Student: What is the target histidine that sits at the end of a strand, just before a tyrosine?

Tutor: It is a landmark of this site, with a ring that can both stack and hydrogen-bond. The target is an exosome protein from Thermoprotei, or possibly one domain of it, and our design is a 90-residue helical minibinder. All structures and outcomes here are model predictions, plausible but never measured.

Student: Then here is the target: MQLRLGARTVEVNVTKHATESESKVLSAALNVFPPNLRNNIVWERSAVQGHYGNPIVFYRAVIEGEQAEMTAKYILSSLDKTSLRYLLSTLESRIDKQGNLYLRLHKQYLVDGRIIAWDGDDVVKVIIKIGRKQEELEDLLRKTLTDAEPE

And here is the starting binder: MRDRIREALLRTFDRIITLLLLDSDEFSRDPRKIEEASDLFRRVRNSRTADELRDVAEEFLDLYGEFAKGIDGGYARNYFRRAERLIRRL

This is the structural model for those sequences.
């Protein structure tokens, strides 16, 4: 059983370039949400007109309240063990002054439903507004890692 | 030569703007900054001389250079360095 994280808001951001399928990109981004919430996600859309007018499309979804807590728990429990260890070792750079946790998730692995932390440029960005100190987040991540490891 | 450098700059700027959209709420939530970026792409594309291309590309880097100083700004640093190298070839 997971203790309450205190996540107030989860924001999910992703880009689409002209060579990508919109349905594939949004499907990848939706995989960060618990399956029962995916039909309720509303995407805000904007676009920068880039190279030869080919748009760089940006999608953002923001969820709040209980659904944010459910989603934050889902993401943390779904991260693979290597990603959890990597996040722990680099946590200082992923927390802002307000205690918000920033995750970069490999977009192509998300297409396959795998939640993997990765510091490349082709990512789904997740911001969990949780308001905890770094030490508290370390404890939460260590507990999640311990719960995920097989005996 | 200039056309090849313009194309490489446009692709490099595409990557920088992609990271700004992902990593900067101040940028991604402001329609005026979105429109400004679109205008800069158009101005790079429409530059007629190497001096014009250099000037507008340097404006791009100056305007978005603060991005590299944010929490996620390090991801963009390689693209900024690539753009600087391309500008020097003009």
């Amino acid at each position: 059983m997971q203790l309450r994280l205190g996540a107030r808001t989860v924001e999910v951001n992703v880009t689409k370039h002209a060579t990508e399928s919109e349905s594939k990109v949004l499907s990848a981004a939706l995989n960060v949400f618990p399956p029962n919430l995916r039909n309720n996600i509303v995407w805000e859309r904007s676009a920068v007109q880039g190279h030869y007018g080919n748009p760089i499309v940006f999608y953002r979804a923001v969820i709040e309240g209980e659904q944010a807590e459910m989603t934050a728990k889902y993401i943390l429990s779904s991260l693979d063990k290597t990603s959890l260890r990597y996040l722990l070792s680099t946590l200082e750079s992923r927390i802002d002054k307000q205690g918000n946790l920033y995750l970069r998730l490999h977009k192509q692995y998300l297409v396959d439903g795998r939640i993997i932390a990765w510091d490349g440029d082709d990512v789904v960005k997740v911001i969990i507004k949780i308001g905890r100190k770094q030490e508290e987040l370390e404890d939460l991540l260590r507990k999640t890692l311990t719960d995920a490891e097989p005996e | 030569m200039r056309d090849r450098i313009r194309e490489a700059l446009l692709r490099t700027f595409d990557r920088i703007i992609t990271l700004l959209l992902l990593d900067s709420d101040e940028f991604s939530r402001d329609p005026r900054k979105i429109e400004e970026a679109s205008d800069l792409f158009r101005r790079v594309r429409n530059s007629r001389t190497a001096d014009e291309l250099r000037d507008v590309a340097e404006e791009f880097l100056d305007l978005y250079g603060e991005f590299a100083k944010g929490i996620d700004g390090g991801y963009a640093r390689n693209y900024f360095r690539r753009a600087e190298r391309l500008i020097r070839r003009l």

Does swapping the binder's Leu19 to Asn sacrifice predicted binding strength?

Tutor: No, predicted strength improves. Leu19, on helix 1, only rests against the target's Asp121, whereas Asn hydrogen-bonds to both Asp121 and Arg104. An amide probably suits this charged patch better than a hydrocarbon. This mutant becomes the current lead.

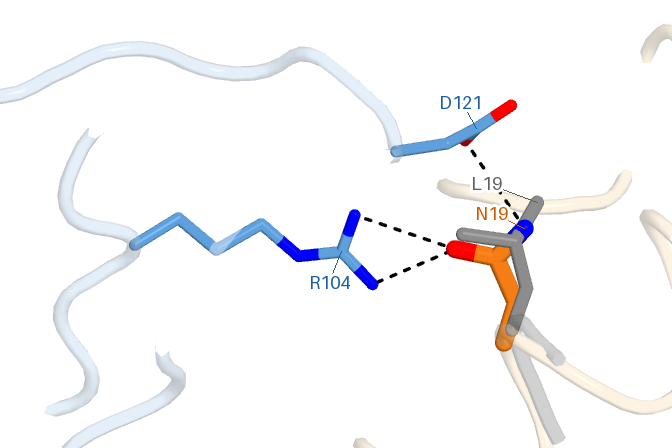
Leu19 to Asn beside the target's Arg104 and Asp121, with the old side chain gray, the new one orange and target residues blue. Throughout, dashed lines are the polar contacts of just the one model drawn; only those that persist from model to model count as bonds in the text.

Student: Is Ala37 to Ile expected to enhance or reduce affinity?

Tutor: It is expected to reduce it sharply. Both side chains touch the target's Val48 from helix 3, but the binder's Ile17 now loses the target's Val48 and Ile56. The added bulk may crowd the interface, so Ala stays.

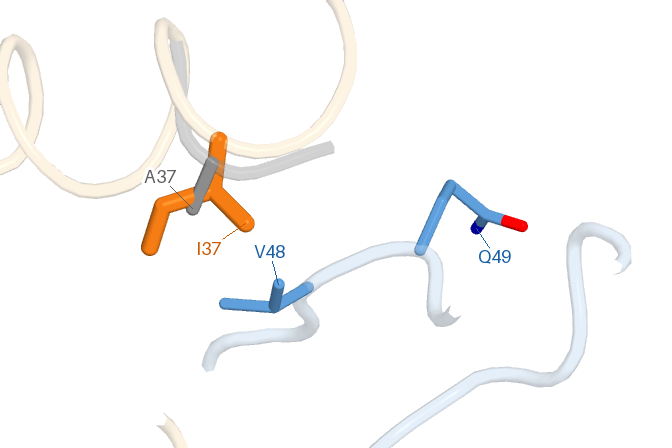
Ala37 to Ile near the target's Val48 and Gln49.

Student: How do Leu10 to Gln, Leu22 to Tyr and Arg45 to Asp together affect predicted recognition of the target?

Tutor: Predicted recognition improves. On helix 1, Gln10 keeps leucine's contact with the target's His51, our landmark, and adds hydrogen bonds there and to Tyr52. Tyr22 retains contact with the target's Asn13, Val14, Thr15 and Lys125, reaches Phe58, and hydrogen-bonds to Thr15 and the Val123 backbone. On helix 3, Asp45 trades arginine's bond to the target's Gly50 backbone for bonds to His51 and the Tyr52 backbone. No swap can take sole credit, and all three join Asn19 in the current lead.

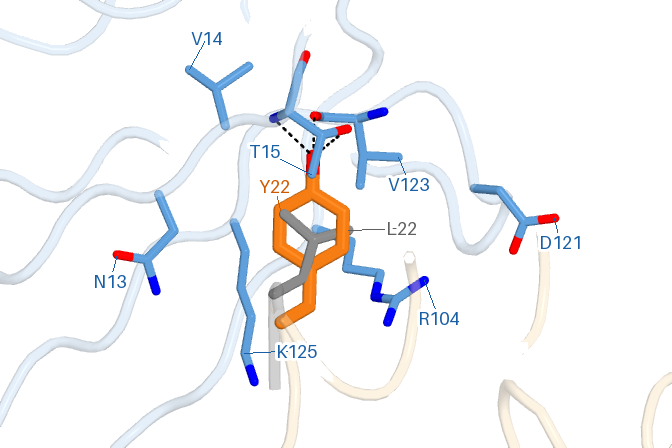
Leu22 to Tyr among target residues including Asn13, Val14, Thr15, Val123 and Lys125.

Student: Does Ile71 to Leu cost any binding strength in the model?

Tutor: No, modelled strength is about the same. Neither side chain makes steady target contact from this binder loop. The current lead keeps Ile.

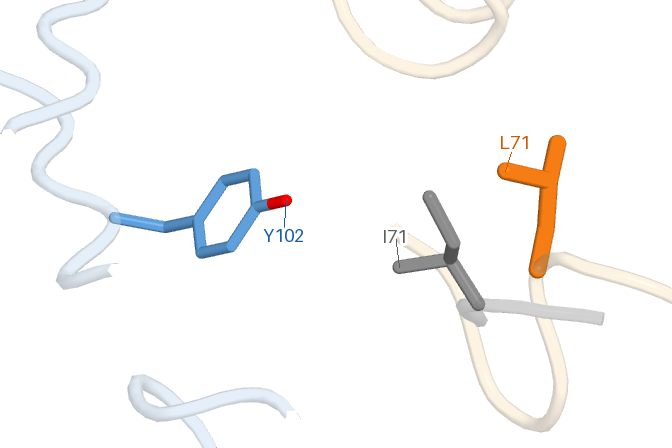
Ile71 to Leu, shown with the target's Tyr102.

Student: Should we expect Gln10 to Asn to raise or lower affinity?

Tutor: Neither, by the prediction. The shorter amide still hydrogen-bonds to the target's His51 but lets go of Tyr52. The binder's Glu7 picks up a bond to Tyr52, perhaps compensating. Gln stays.

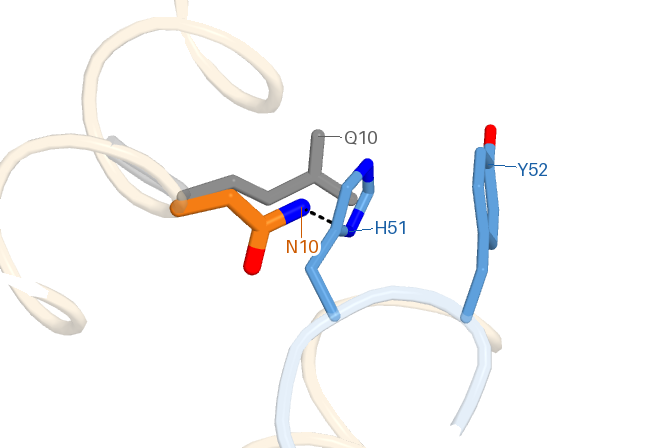
Gln10 to Asn beside the target's His51 and Tyr52.

Student: Help me understand what Asp25 to Thr, Ser38 to Asn and Asp45 to Gly do to modelled recognition.

Tutor: It suffers badly in the model. Thr25, on helix 2, gives up a salt bridge to the target's Arg60, though it also removes a like charge near Glu11. Asn38, on helix 3, keeps serine's bond to the target's Gln49 backbone. Gly45 loses hold of the target's His51 and Tyr52. The lost polar contacts are plausible causes, but we cannot separate them.

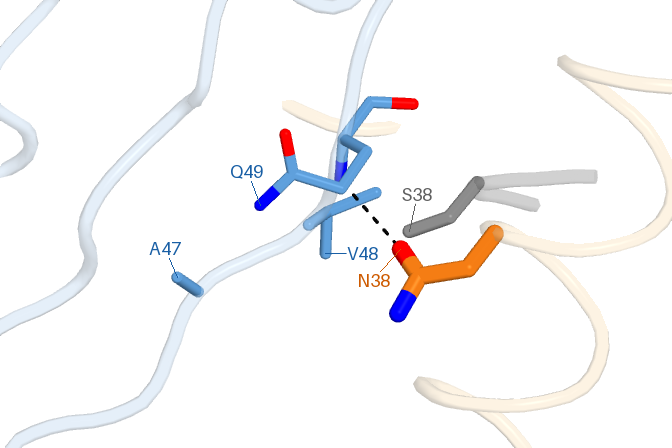
Ser38 to Asn beside the target's Ala47, Val48 and Gln49.

Student: Does Asp45 to Tyr alone give up predicted strength?

Tutor: Yes, a large loss is predicted. The ring lies against the target's His51 and Tyr52 but makes none of aspartate's hydrogen bonds, and the binder's Gln10 also loses Tyr52. Mere contact seems a poor substitute for a short hydrogen-bond acceptor.

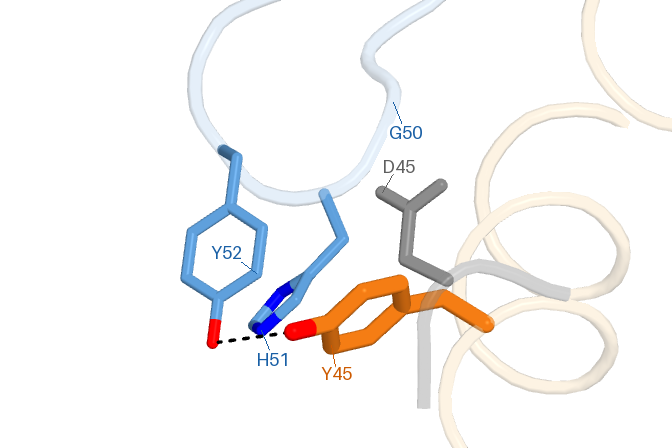
Asp45 to Tyr beside the target's Gly50, His51 and Tyr52.

Student: Are Asp23 to Glu, Ser38 to Asn and Asp45 to Met together expected to enhance or reduce affinity?

Tutor: The expectation is a steep reduction. Glu23, on helix 1, preserves the salt bridges to the target's Arg104 and Lys125, and Asn38 preserves the bond to Gln49. Met45 merely touches the target's Tyr52, without hydrogen bonding. That makes it the likeliest culprit, though it is not isolated.

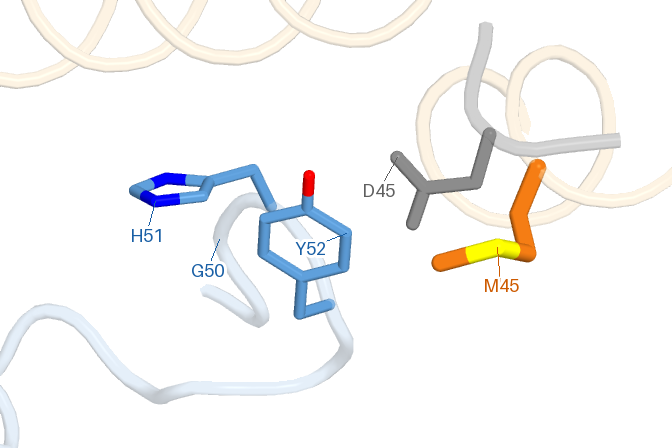
Asp45 to Met near the target's Gly50, His51 and Tyr52.

Student: I wonder how predicted recognition responds to Gln10 to Phe, Tyr22 to Met and Phe41 to Ile.

Tutor: It is predicted to suffer greatly. Phe10 loses the hydrogen bond to the target's Tyr52, and Met22 loses all of tyrosine's hydrogen bonds. Ile41, on helix 3, no longer reaches the target's Val48 and Ile56 as Phe does. Any of these could contribute.

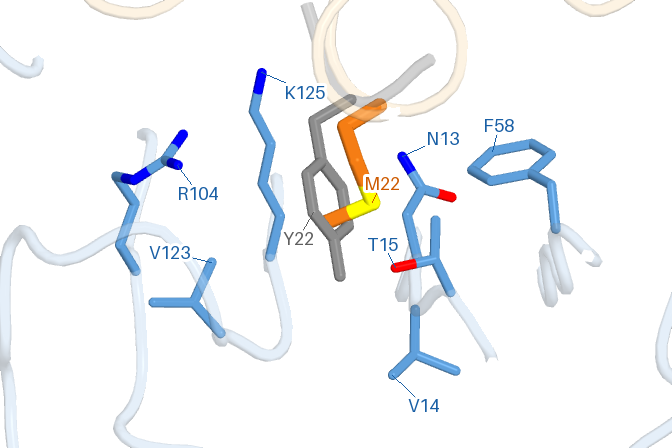
Tyr22 to Met among target residues including Thr15, Phe58, Val123 and Lys125.

Student: Do Asp23 to Gln, Ser38 to Gln and Tyr75 to Gln sacrifice computed binding strength?

Tutor: Yes, computed strength falls heavily. The model cannot place this mutant reliably, so its new contacts are unknown. In the current lead, Asp23 pairs with the target's Arg104 and Lys125, Ser38 bonds to Gln49, and Tyr75, in a loop, lies against Arg104 and bonds to Asp119. Removing the charge and the ring may undermine that area.

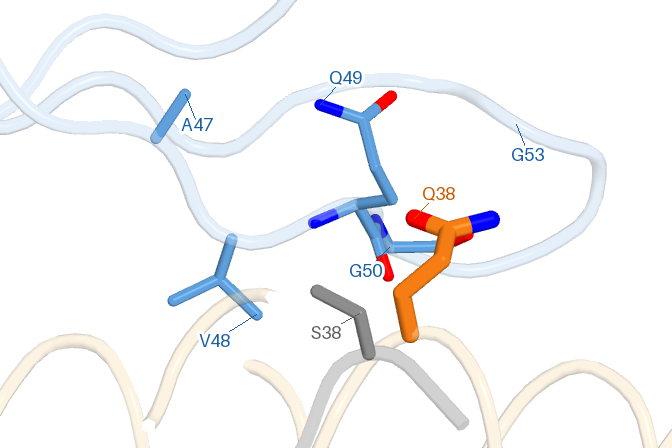
Ser38 to Gln near the target's Val48, Gln49 and Gly50, with the mutant laid onto the earlier design's pose.

Student: Which way is affinity expected to move with Tyr22 to Phe, Asp23 to Arg and Tyr79 to Phe?

Tutor: It is expected to drop a long way. Phe22 keeps the packing but lacks the hydroxyl, losing bonds to the target's Thr15 and Val123. Arg23 replaces salt bridges with a positive charge near the target's Arg104. Phe79, on helix 5, loses its bond to the target's Asp121 and hardly grazes it. Repulsion and missing hydroxyls may share the blame.

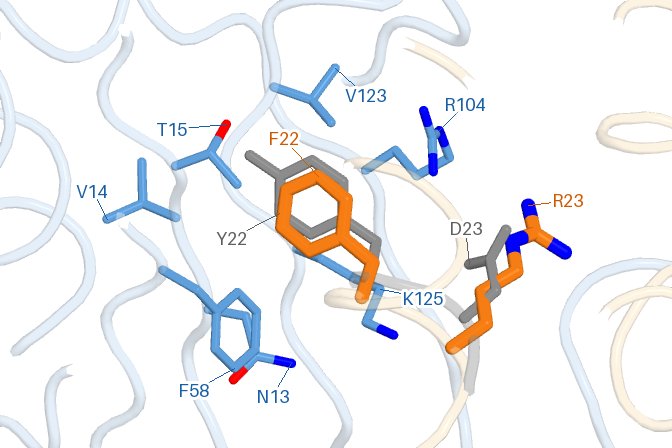
Tyr22 to Phe and Asp23 to Arg near the target's Thr15, Arg104, Val123 and Lys125.

Student: What do Gln10 to Thr, Val44 to Thr and Tyr75 to Glu mean for modelled recognition?

Tutor: Modelled recognition suffers, though less severely. Thr10 touches the target's His51 without hydrogen bonding, while Thr44, on helix 3, loses valine's contact with it. Glu75 gives up tyrosine's contacts and brings negative charge near the target's Asp121, which is probably unfavorable.

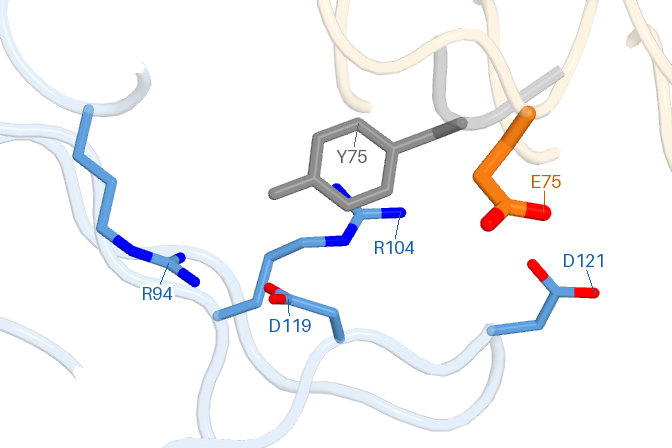
Tyr75 to Glu near the target's Arg94, Arg104, Asp119 and Asp121.

Student: Is predicted strength sacrificed by Gln10 to Met, Thr18 to Ser and Asp45 to Glu?

Tutor: Yes, predicted strength falls sharply. Met10 keeps only its packing against the target's His51. Ser18, on helix 1, only brushes the target's Thr15, where threonine nestles. Glu45 touches the target's Tyr52 but loses the hydrogen bonds despite keeping the charge. Length may therefore matter, although the other swaps cloud that inference.

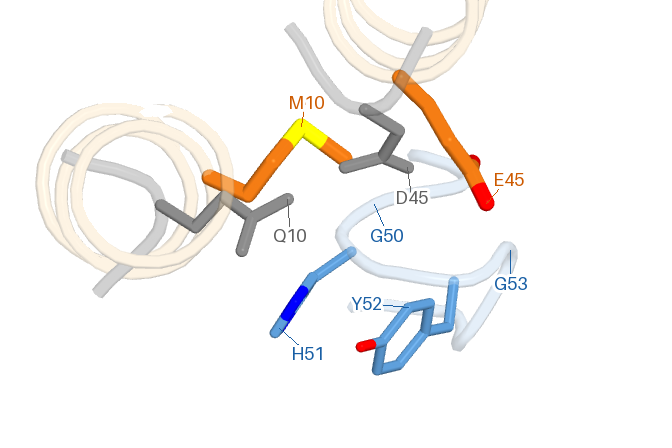
Asp45 to Glu and Gln10 to Met around the target's His51 and Tyr52.

Student: Would Asp25 to Leu, Ile34 to Tyr and Tyr75 to Asp be expected to enhance or reduce affinity?

Tutor: A large reduction is expected, and no trustworthy pose emerges. The swaps remove the acid that pairs with the target's Arg60, enlarge a helix 3 residue that touches Val48, and replace the ring that meets Arg104 and Asp119. Which matters most is unclear.

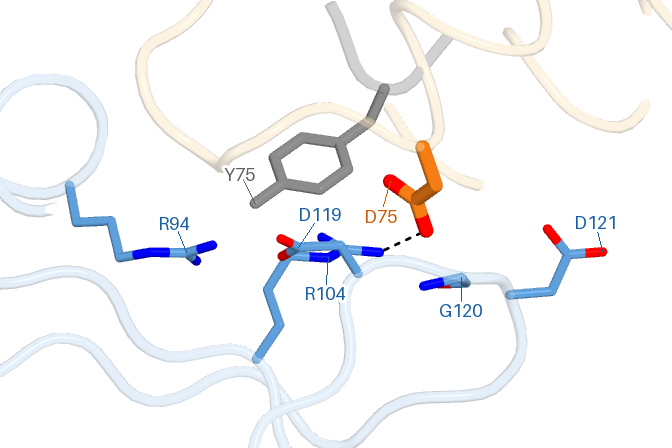
Tyr75 to Asp, shown with the target's Arg94, Arg104, Asp119 and Asp121.

Student: And how does Phe41 to Gln affect predicted recognition?

Tutor: Predicted recognition suffers. Gln still touches the target's Gly50 and His51 but, like Ile, misses Val48 and Ile56. The large ring seems useful for spanning these residues.

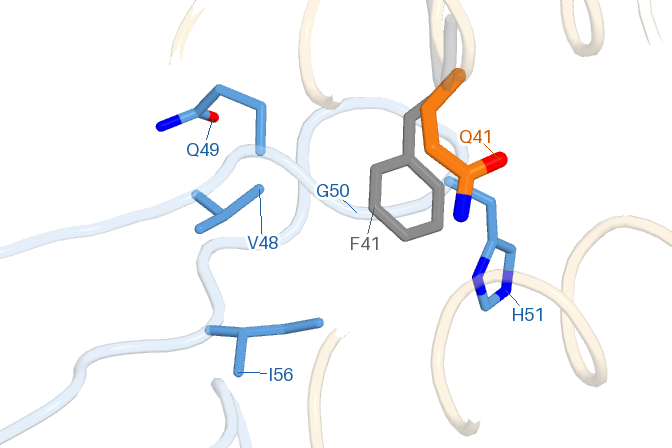
Phe41 to Gln near the target's Val48, Gly50, His51 and Ile56.

Student: Which design is best overall?

Tutor: The current lead, carrying Gln10, Asn19, Tyr22 and Asp45. It is predicted to be far better than the start, with a confidently modelled interface. Its sequence is: MRDRIREALQRTFDRIITNLLYDSDEFSRDPRKIEEASDLFRRVDNSRTADELRDVAEEFLDLYGEFAKGIDGGYARNYFRRAERLIRRL

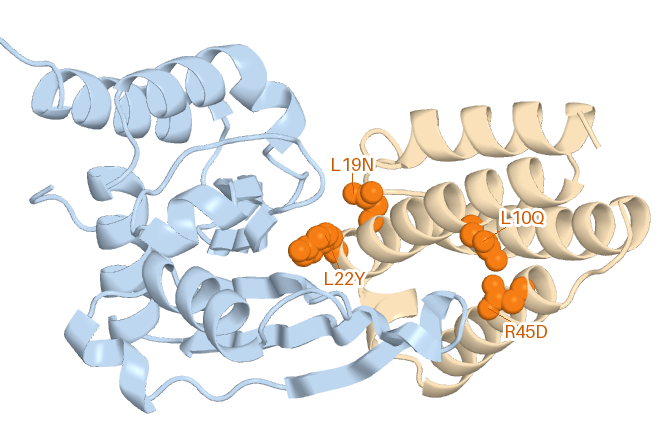
The final complex, with the target pale blue, the binder pale orange and side chains that differ from the start as orange spheres.

Student: So what does this target want from a binder?

Tutor: Around the target's His51 and Tyr52, the predictions favor polar partners: Asp at binder position 45 and an amide, Gln or Asn, at 10. By the target's Val48 and Ile56, they favor Phe at 41 and a small Ala at 37. Between the target's Arg104 and Asp121, they prefer Asn to Leu at 19.

With less certainty, since these change only in combination, they favor Tyr at binder position 22 for packing and hydrogen bonding, an acid at 23 facing the target's Arg104 and Lys125, and Tyr at 75 and 79 for its Asp119 and Asp121. They argue against bulk at 37, losing the ring at 41 or the hydrogen bonds at 45, and probably against positive charge at 23 or negative charge at 75.